# Designing a nanobody against a MazG catalytic core

The binder covers a largely helical surface and an adjoining loop, where acidic side chains lie beside small hydrophobic and aromatic ones. This surface belongs to the putative catalytic core domain-containing MazG NTP pyrophosphohydrolase of Mycobacterium dioxanotrophicus.

Target: MDQENTMKDWEQPYTDAANEILREAESARAKFAPFNSSHEGYAVIAEELDELWDDVKGNDVPHAIEEAVQVGAMALRFIADMRAKYGRLSDGALARIAREAEADR

Starting nanobody: DVQLVESGGGLVQPGGSLRLSCAASESNISGYYWAWYRQGPGEQRELVAVIMRSGPTIYADSVKGRFTISRDNAKNMVYLLMSNLRPEDTAVYYCNRLSRGPWGQGTQVTVSS

Folding the sequences together gives this model.
């Protein structure tokens, strides 16, 4: 075994959960368009959180874990989709500011 | 599968009002979030309003204070009351369960002076 690939015991369960969240986010994105507003992304996360709470109330830990993956996946989509949308808006705002600055020379 | 029929659109002058309706084939709409979306000419479909299963509502900034989403669980109907309409509200309006497709045909709203 090479020393370059040493992983601490606690890191693997976190890595596994992160990969599951990513796969679920990719699956959702393949089925659905990106979030088109922060209001939409928030509502989707809130709905998944309500479903997580239903499982927790019922002491259904296996389904609660599955629903927690959904919450994480929708949050991942929120970050990615809002950054893409916000970046395009910020680029437009920066371009307008640059044109205005050029005009003031 | 849920089938969705939107209705109530039409041509209206700026400042006018319309009430959109969504008939859902699902027998119990109260367990889900419901949403209205709209798609203008050359634009992507965007969220307009959501009603959460417990009753709270969420609105896009562009329509807040002018539009009201509601539902009638006994009739399996979701509504969008639109008031003080503006030309930029011109779009095809769709209802949907927030997390699910498929989409219905939508109902056209045209605001023209």
């Amino acid at each position: 075994m090479d020393q370059e690939n040493t992983m601490k015991d606690w890191e693997q369960p976190y890595t596994d959960a992160a990969n599951e969240i990513l796969r679920e986010a990719e699956s959702a994105r393949a089925k659905f368009a990106p979030f088109n507003s922060s209001h939409e992304g928030y509502a989707v996360i809130a709905e998944e959180l309500d479903e997580l709470w239903d499982d927790v109330k019922g002491n259904d830990v296996p389904h609660a874990i599955e629903e927690a993956v959904q919450v994480g996946a929708m949050a991942l989509r929120f970050i990615a989709d809002m950054r893409a949308k916000y970046g395009r808006l910020s680029d437009g705002a920066l371009a307008r500011i640059a044109r205005e600055a050029e005009a003031d020379r | 599968d849920v089938q969705l029929v939107e209705s109530g659109g039409g041509l209206v002058q700026p400042g006018g009002s319309l009430r959109l309706s969504c008939a859902a084939s699902e027998s119990n709409i109260s367990g889900y979030y419901w949403a209205w979306y709209r798609q203008g000419p050359g634009e992507q479909r965007e969220l307009v309003a959501v009603i959460m299963r417990s009753g709270p509502t969420i609105y896009a900034d562009s329509v807040k204070g002018r539009f009201t989403i509601s539902r009638d669980n006994a009739k399996n109907m979701v509504y969008l009351l639109m008031s003080n309409l503006r030309p930029e509200d011109t779009a095809v309006y769709y209802c949907n369960r927030l997390s699910r497709g498929p989409w219905g045909q939508g109902t056209q709203v045209t605001v023209s002076s």

All structures and outcomes here are computed, and none has been checked by experiment. Numbering runs sequentially along each chain, without an antibody scheme. Edits are always in the binder, and each mutant is built from and compared with the incumbent, the best design so far.

## 1. Met52Glu + Leu98Phe + Ser99His

In CDR3, Leu98 packs against the target's Ala43 and Val44, while Ser99 grazes its Phe32 and Glu47. Met52 in CDR2 brushes target Tyr42 and Ala46.

The mutant ranks far worse, with no reliable binding pose. Crowding at 98 or added negative charge near an acidic surface could be responsible.

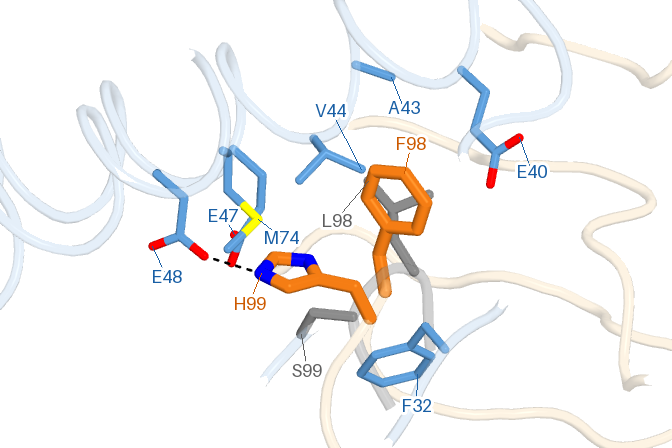
Ser99His and Leu98Phe near target Phe32, Ala43, Val44 and Glu47, with old side chains gray, new ones orange and target residues blue. Each close-up shows one of several predicted models, with close polar atoms joined by dashes; the discussion ignores those that don't recur across predictions.

## 2. Met52Gln + Pro56Gly + Ser99Asn

Met52 and Ser99 touch the target only lightly, and Pro56 in CDR2 makes no lasting contact.

Predicted affinity rises, and this becomes the incumbent. Gln52 grazes target Ala46, Gly56 stays clear, and Asn99 brushes target Phe32, Phe35, Glu40 and Arg77. A small amide may suit those mixed surroundings, but no single edit can be credited.

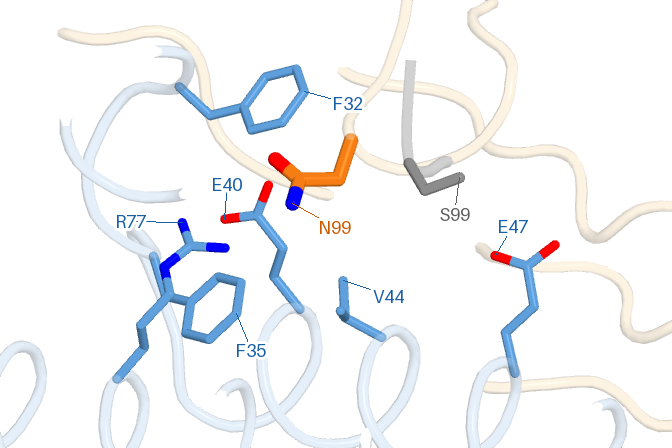
Ser99Asn with target Phe32, Phe35, Glu40 and Arg77.

## 3. Gly31Ser + Gly101Asn

Neither glycine, in CDR1 and CDR3 respectively, steadily touches the target.

The pair ranks better and is carried forward. Ser31 remains out of contact, but Asn101 packs on target Phe32. Binder Arg97 gains a salt bridge to target Glu47, while binder Arg53 loses a hydrogen bond to the target's Asp50 backbone. The new contacts plausibly outweigh that loss.

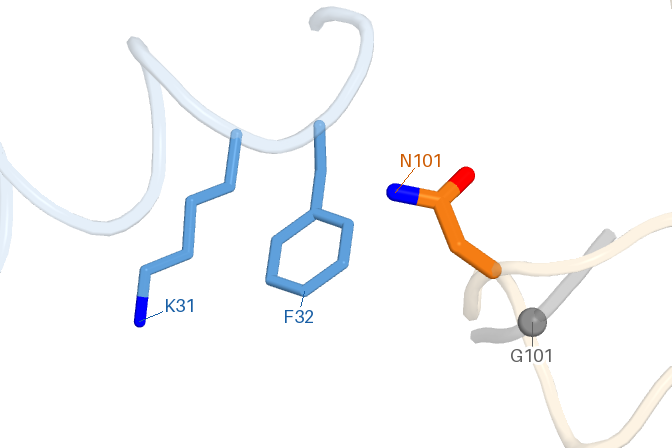
Gly101Asn beside target Lys31 and Phe32.

## 4. Ile58Pro

Ile58 in CDR2 rests against the target's His39, Tyr42 and Ala43.

Predicted affinity falls sharply, and no dependable pose emerges. Proline probably removes hydrophobic packing, and may distort the strand because it lacks a backbone NH.

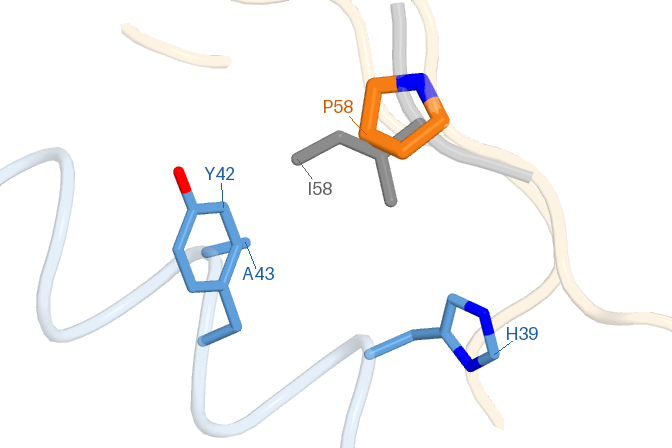
Ile58Pro with target His39, Tyr42 and Ala43.

## 5. Arg53Asn + Tyr59Gln + Asn99Asp

Arg53 in CDR2 packs on target Asp50 and forms salt bridges with Asp50 and Asp54. Tyr59 grazes target His39, and Asn99 now packs on and hydrogen-bonds to target Glu40.

This mutant ranks far worse. Asn53 only skims Asp50, Gln59 still grazes His39, and Asp99 merely brushes target Phe32 and Ala33. The binder's Arg97 and Asn101 contacts also vanish. Removing a positive charge and adding a negative one likely suits this acidic surface poorly.

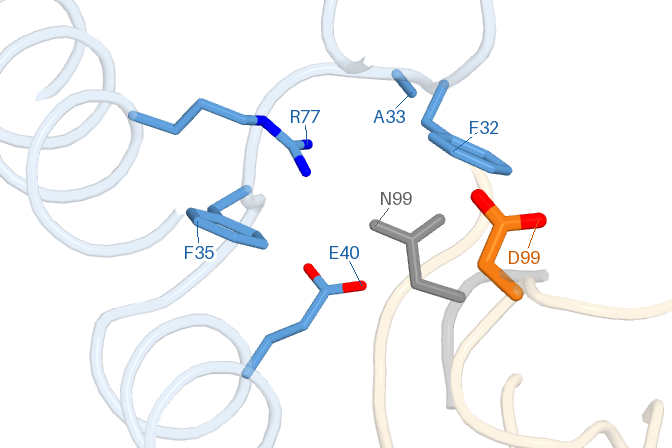
Asn99Asp among target Phe32, Ala33, Glu40 and Arg77.

## 6. Val50Ile + Tyr59Leu + Leu98Phe

Val50 in CDR2 packs on target Ala43, Tyr59 brushes His39, and Leu98 lies against target Ala43, Val44 and Glu47.

A steep fall in predicted affinity follows, without a credible pose. Enlarging two side chains that meet the same alanine may overfill the space, although neither edit is tested alone.

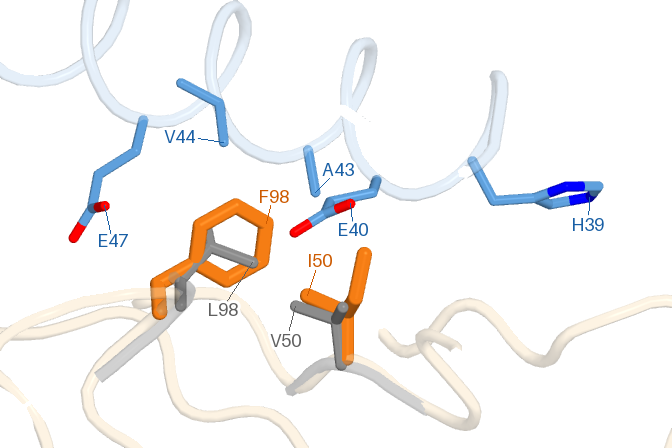
Leu98Phe and Val50Ile, overlaid on the earlier design's pose, with target Ala43, Val44 and Glu47.

## 7. Tyr33Lys + Val50Ile

Tyr33 in CDR1 packs on target Ala46, Glu47 and Asp50. It hydrogen-bonds to Asp50 and the Ala46 backbone, and its own backbone bonds to Glu47. Val50 touches target Ala43.

The mutant ranks far worse and cannot be placed with confidence. Lysine complements the nearby acids but probably cannot replace the ring's packing. Ile50 may contribute too.

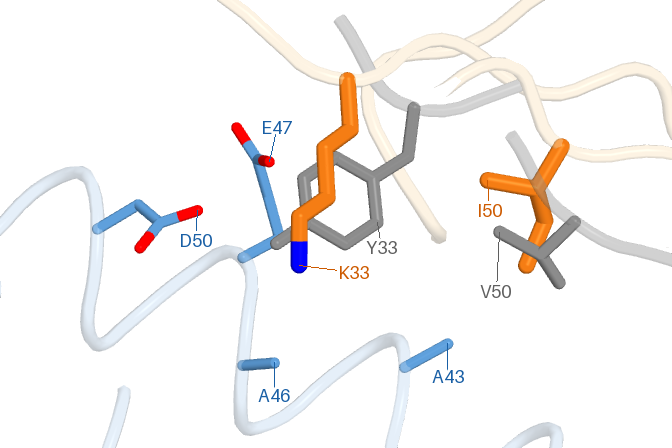
Tyr33Lys and Val50Ile with target Ala43, Ala46, Glu47 and Asp50.

## 8. Tyr33Ile

Here Tyr33, with its packing and hydrogen bonds across target Ala46, Glu47 and Asp50, changes alone.

Predicted affinity falls a long way, leaving no trustworthy pose. Hydrophobicity alone seems insufficient, since branched isoleucine offers neither a flat ring nor a hydroxyl.

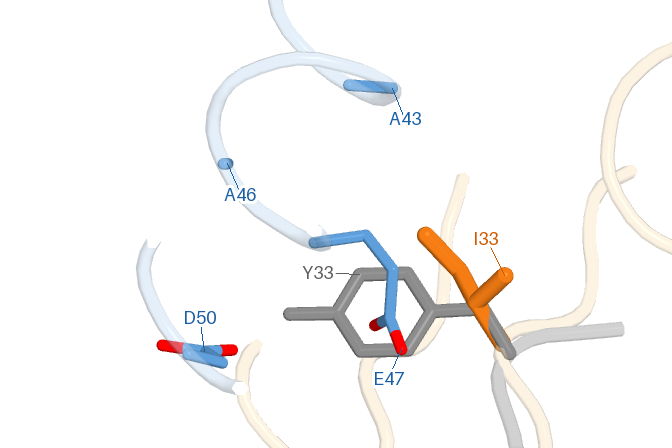
Tyr33Ile with target Ala46, Glu47 and Asp50.

## 9. Tyr33Arg + Ile58Leu

Tyr33 sits on target Ala46, Glu47 and Asp50, and Ile58 on target His39, Tyr42 and Ala43.

The combination ranks far worse, with its placement unresolved. Arginine may be too flexible to stand in for tyrosine, though leucine's different branching could also matter.

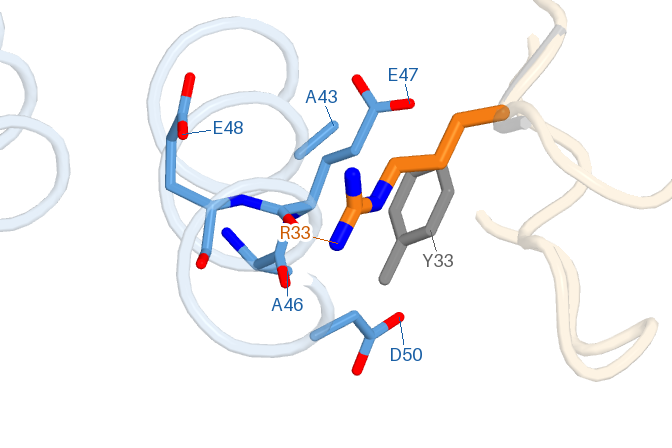
Tyr33Arg, overlaid on the earlier design's pose, near target Ala46, Glu47 and Asp50.

## 10. Arg53Leu

Arg53 pairs its positive charge with the target's Asp50 and Asp54.

Predicted affinity falls heavily. Leu53 holds no lasting contact, and the binder's Arg97 and Asn101 lose theirs as well. This single edit suggests that the salt bridges help seat the wider interface.

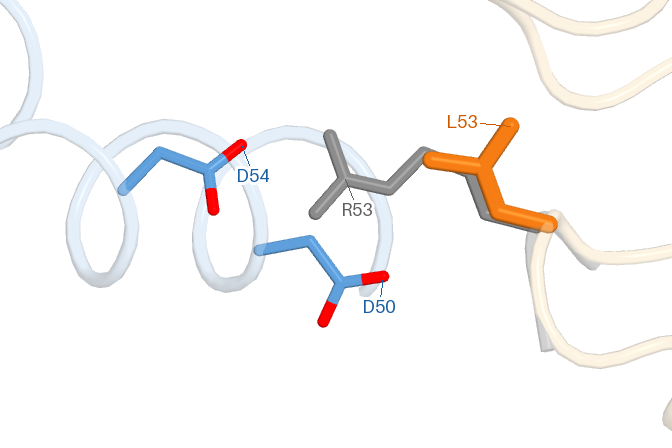
Arg53Leu with target Asp50 and Asp54.

## 11. Tyr33Phe + Arg100Pro

Tyr33 hydrogen-bonds to target Ala46 and Asp50, while Arg100 in CDR3 skims target Phe32, Glu47 and Glu48.

The mutant ranks worse. Phe33 keeps the packing and the backbone bond to Glu47 but loses the other two hydrogen bonds, and Pro100 grazes only Phe32. Binder Asn99 gains contacts with target Phe32 and Arg77, while the Arg97 salt bridge breaks. The ring apparently preserves the pose, and either the missing hydroxyl or the proline could explain the decline.

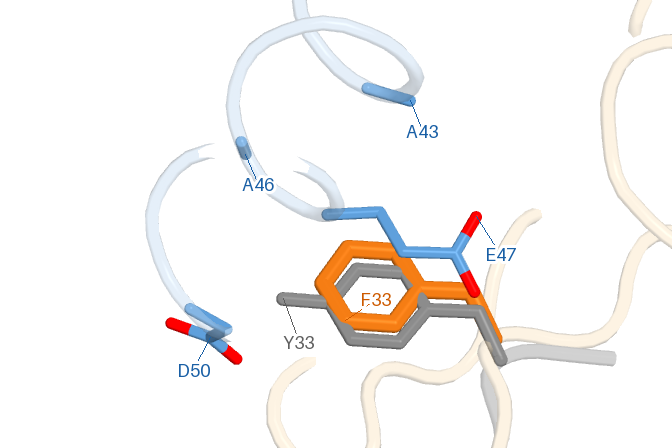
Tyr33Phe with target Ala46, Glu47 and Asp50.

## 12. Arg53Lys

Arg53 lies against target Asp50 and bridges to both Asp50 and Asp54.

Predicted affinity falls. Lys53 retains only the Asp54 salt bridge, and the binder's Arg97 and Asn101 contacts disappear. Charge seems to do part of the job, with arginine's broad guanidinium group better able to span both acids.

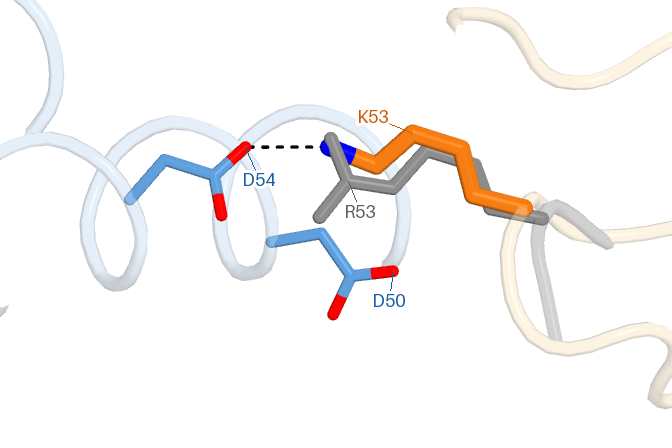
Arg53Lys with target Asp50 and Asp54.

## 13. Arg53Tyr + Leu98Ser + Asn99Leu

Arg53 engages the two target aspartates, Leu98 covers target Ala43, Val44 and Glu47, and Asn99 bonds to target Glu40.

The result ranks far worse and yields no convincing pose. Charge pairing, hydrophobic packing and a hydrogen bond are presumably sacrificed together.

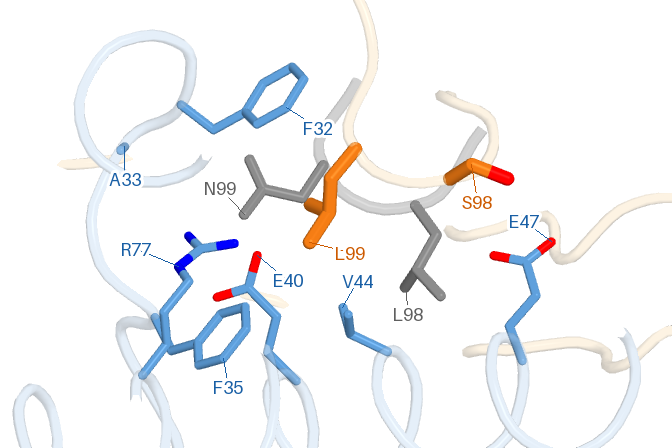
Asn99Leu and Leu98Ser, overlaid on the earlier design's pose, with target Glu40, Val44 and Glu47.

## 14. Arg100Phe

Arg100 makes only glancing contact with target Phe32, Glu47 and Glu48.

Predicted affinity rises, giving a new incumbent. Phe100 itself just brushes Phe32, but binder Asn99 now packs on that residue and hydrogen-bonds to target Arg77. Binder Arg97 and Leu98 lose their contacts with Glu47. The benefit may come from a resettled CDR3, but Asn99 gains the same contacts in mutant 11, so they are not a full explanation.

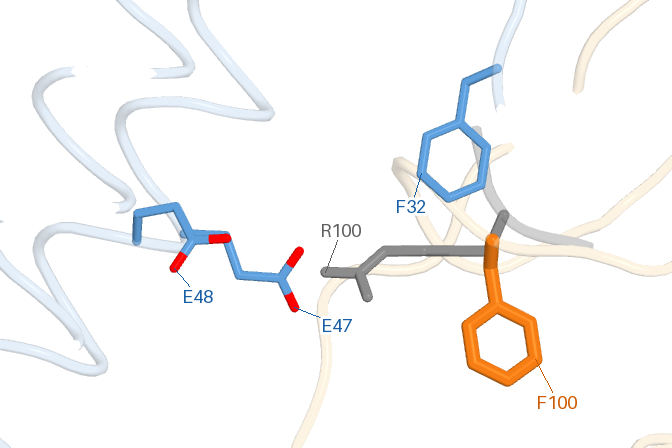
Arg100Phe with target Phe32, Glu47 and Glu48.

## 15. Asn99Tyr

Asn99 packs on target Phe32 and Val44 and hydrogen-bonds to Arg77.

This mutant ranks worse. Tyr99 keeps those contacts, adds packing on target Phe35, Glu40 and Arg77, and bonds to the target's Ala33 backbone. The contacts do not explain the decline, although fitting the larger ring might cause strain.

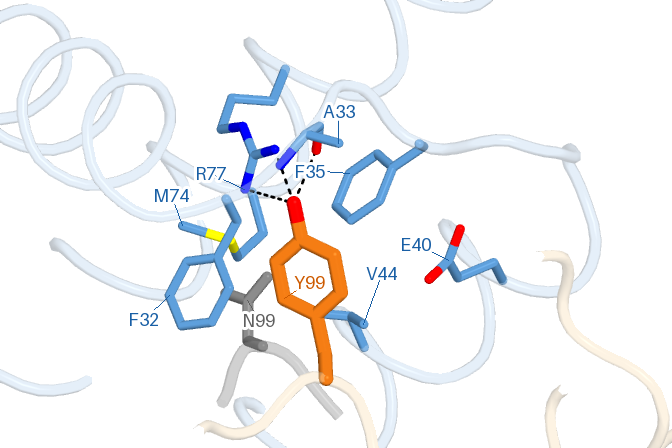
Asn99Tyr among target Phe32, Ala33, Phe35, Glu40, Val44 and Arg77.

## 16. Tyr32Thr + Tyr33Met

In CDR1, Tyr32 grazes target Glu47, while Tyr33 packs and hydrogen-bonds across target Ala46, Glu47 and Asp50.

Predicted affinity falls steeply, and the pose is uncertain. This fits the other losses of a ring at 33, though Thr32 may share responsibility.

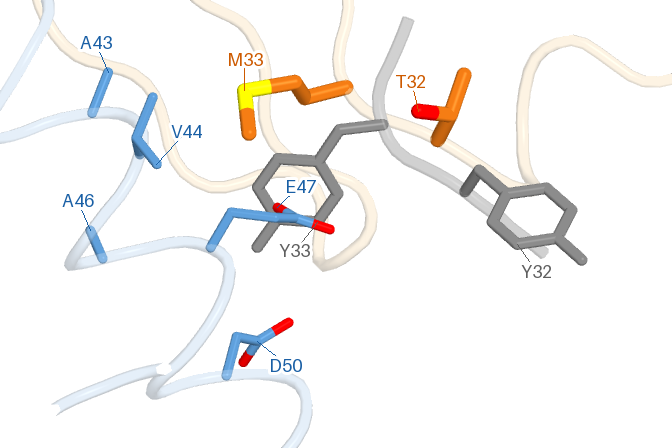
Tyr33Met and Tyr32Thr with target Ala46, Glu47 and Asp50.

## What the target wants

The best design is mutant 14, carrying Gly31Ser + Met52Gln + Pro56Gly + Ser99Asn + Arg100Phe + Gly101Asn. It ranks far better than the start, with moderate confidence in its predicted interface.

Final nanobody: DVQLVESGGGLVQPGGSLRLSCAASESNISSYYWAWYRQGPGEQRELVAVIQRSGGTIYADSVKGRFTISRDNAKNMVYLLMSNLRPEDTAVYYCNRLNFNPWGQGTQVTVSS

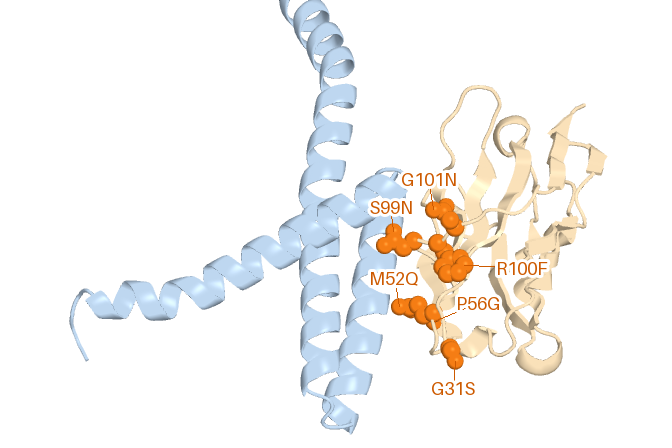
The final complex, with the target pale blue, the binder pale orange and side chains that differ from the start as orange spheres.

The predictions favor tyrosine at binder position 33, against target Ala46, Glu47 and Asp50, and arginine at 53, spanning Asp50 and Asp54. They favor keeping the aliphatic Val50, Ile58 and Leu98 around target Ala43, although only position 58 is tested alone. Framework residues complete the modelled interface, with Tyr37 bonding to target Glu40, Gln44 bonding to Asn36, and Leu47 packing on His39 and Glu40.

In CDR3, the preferred combination is a compact amide at 99 reaching target Arg77, phenylalanine at 100, and asparagine at 101 packing on target Phe32 and bonding to the Lys31 backbone.

The predictions argue against losing the ring at 33 or the charge at 53, and against proline at 58 or tyrosine at 99. Extra bulk at 50 and 98 and added acidic residues also look unpromising, on the weaker evidence of combined edits.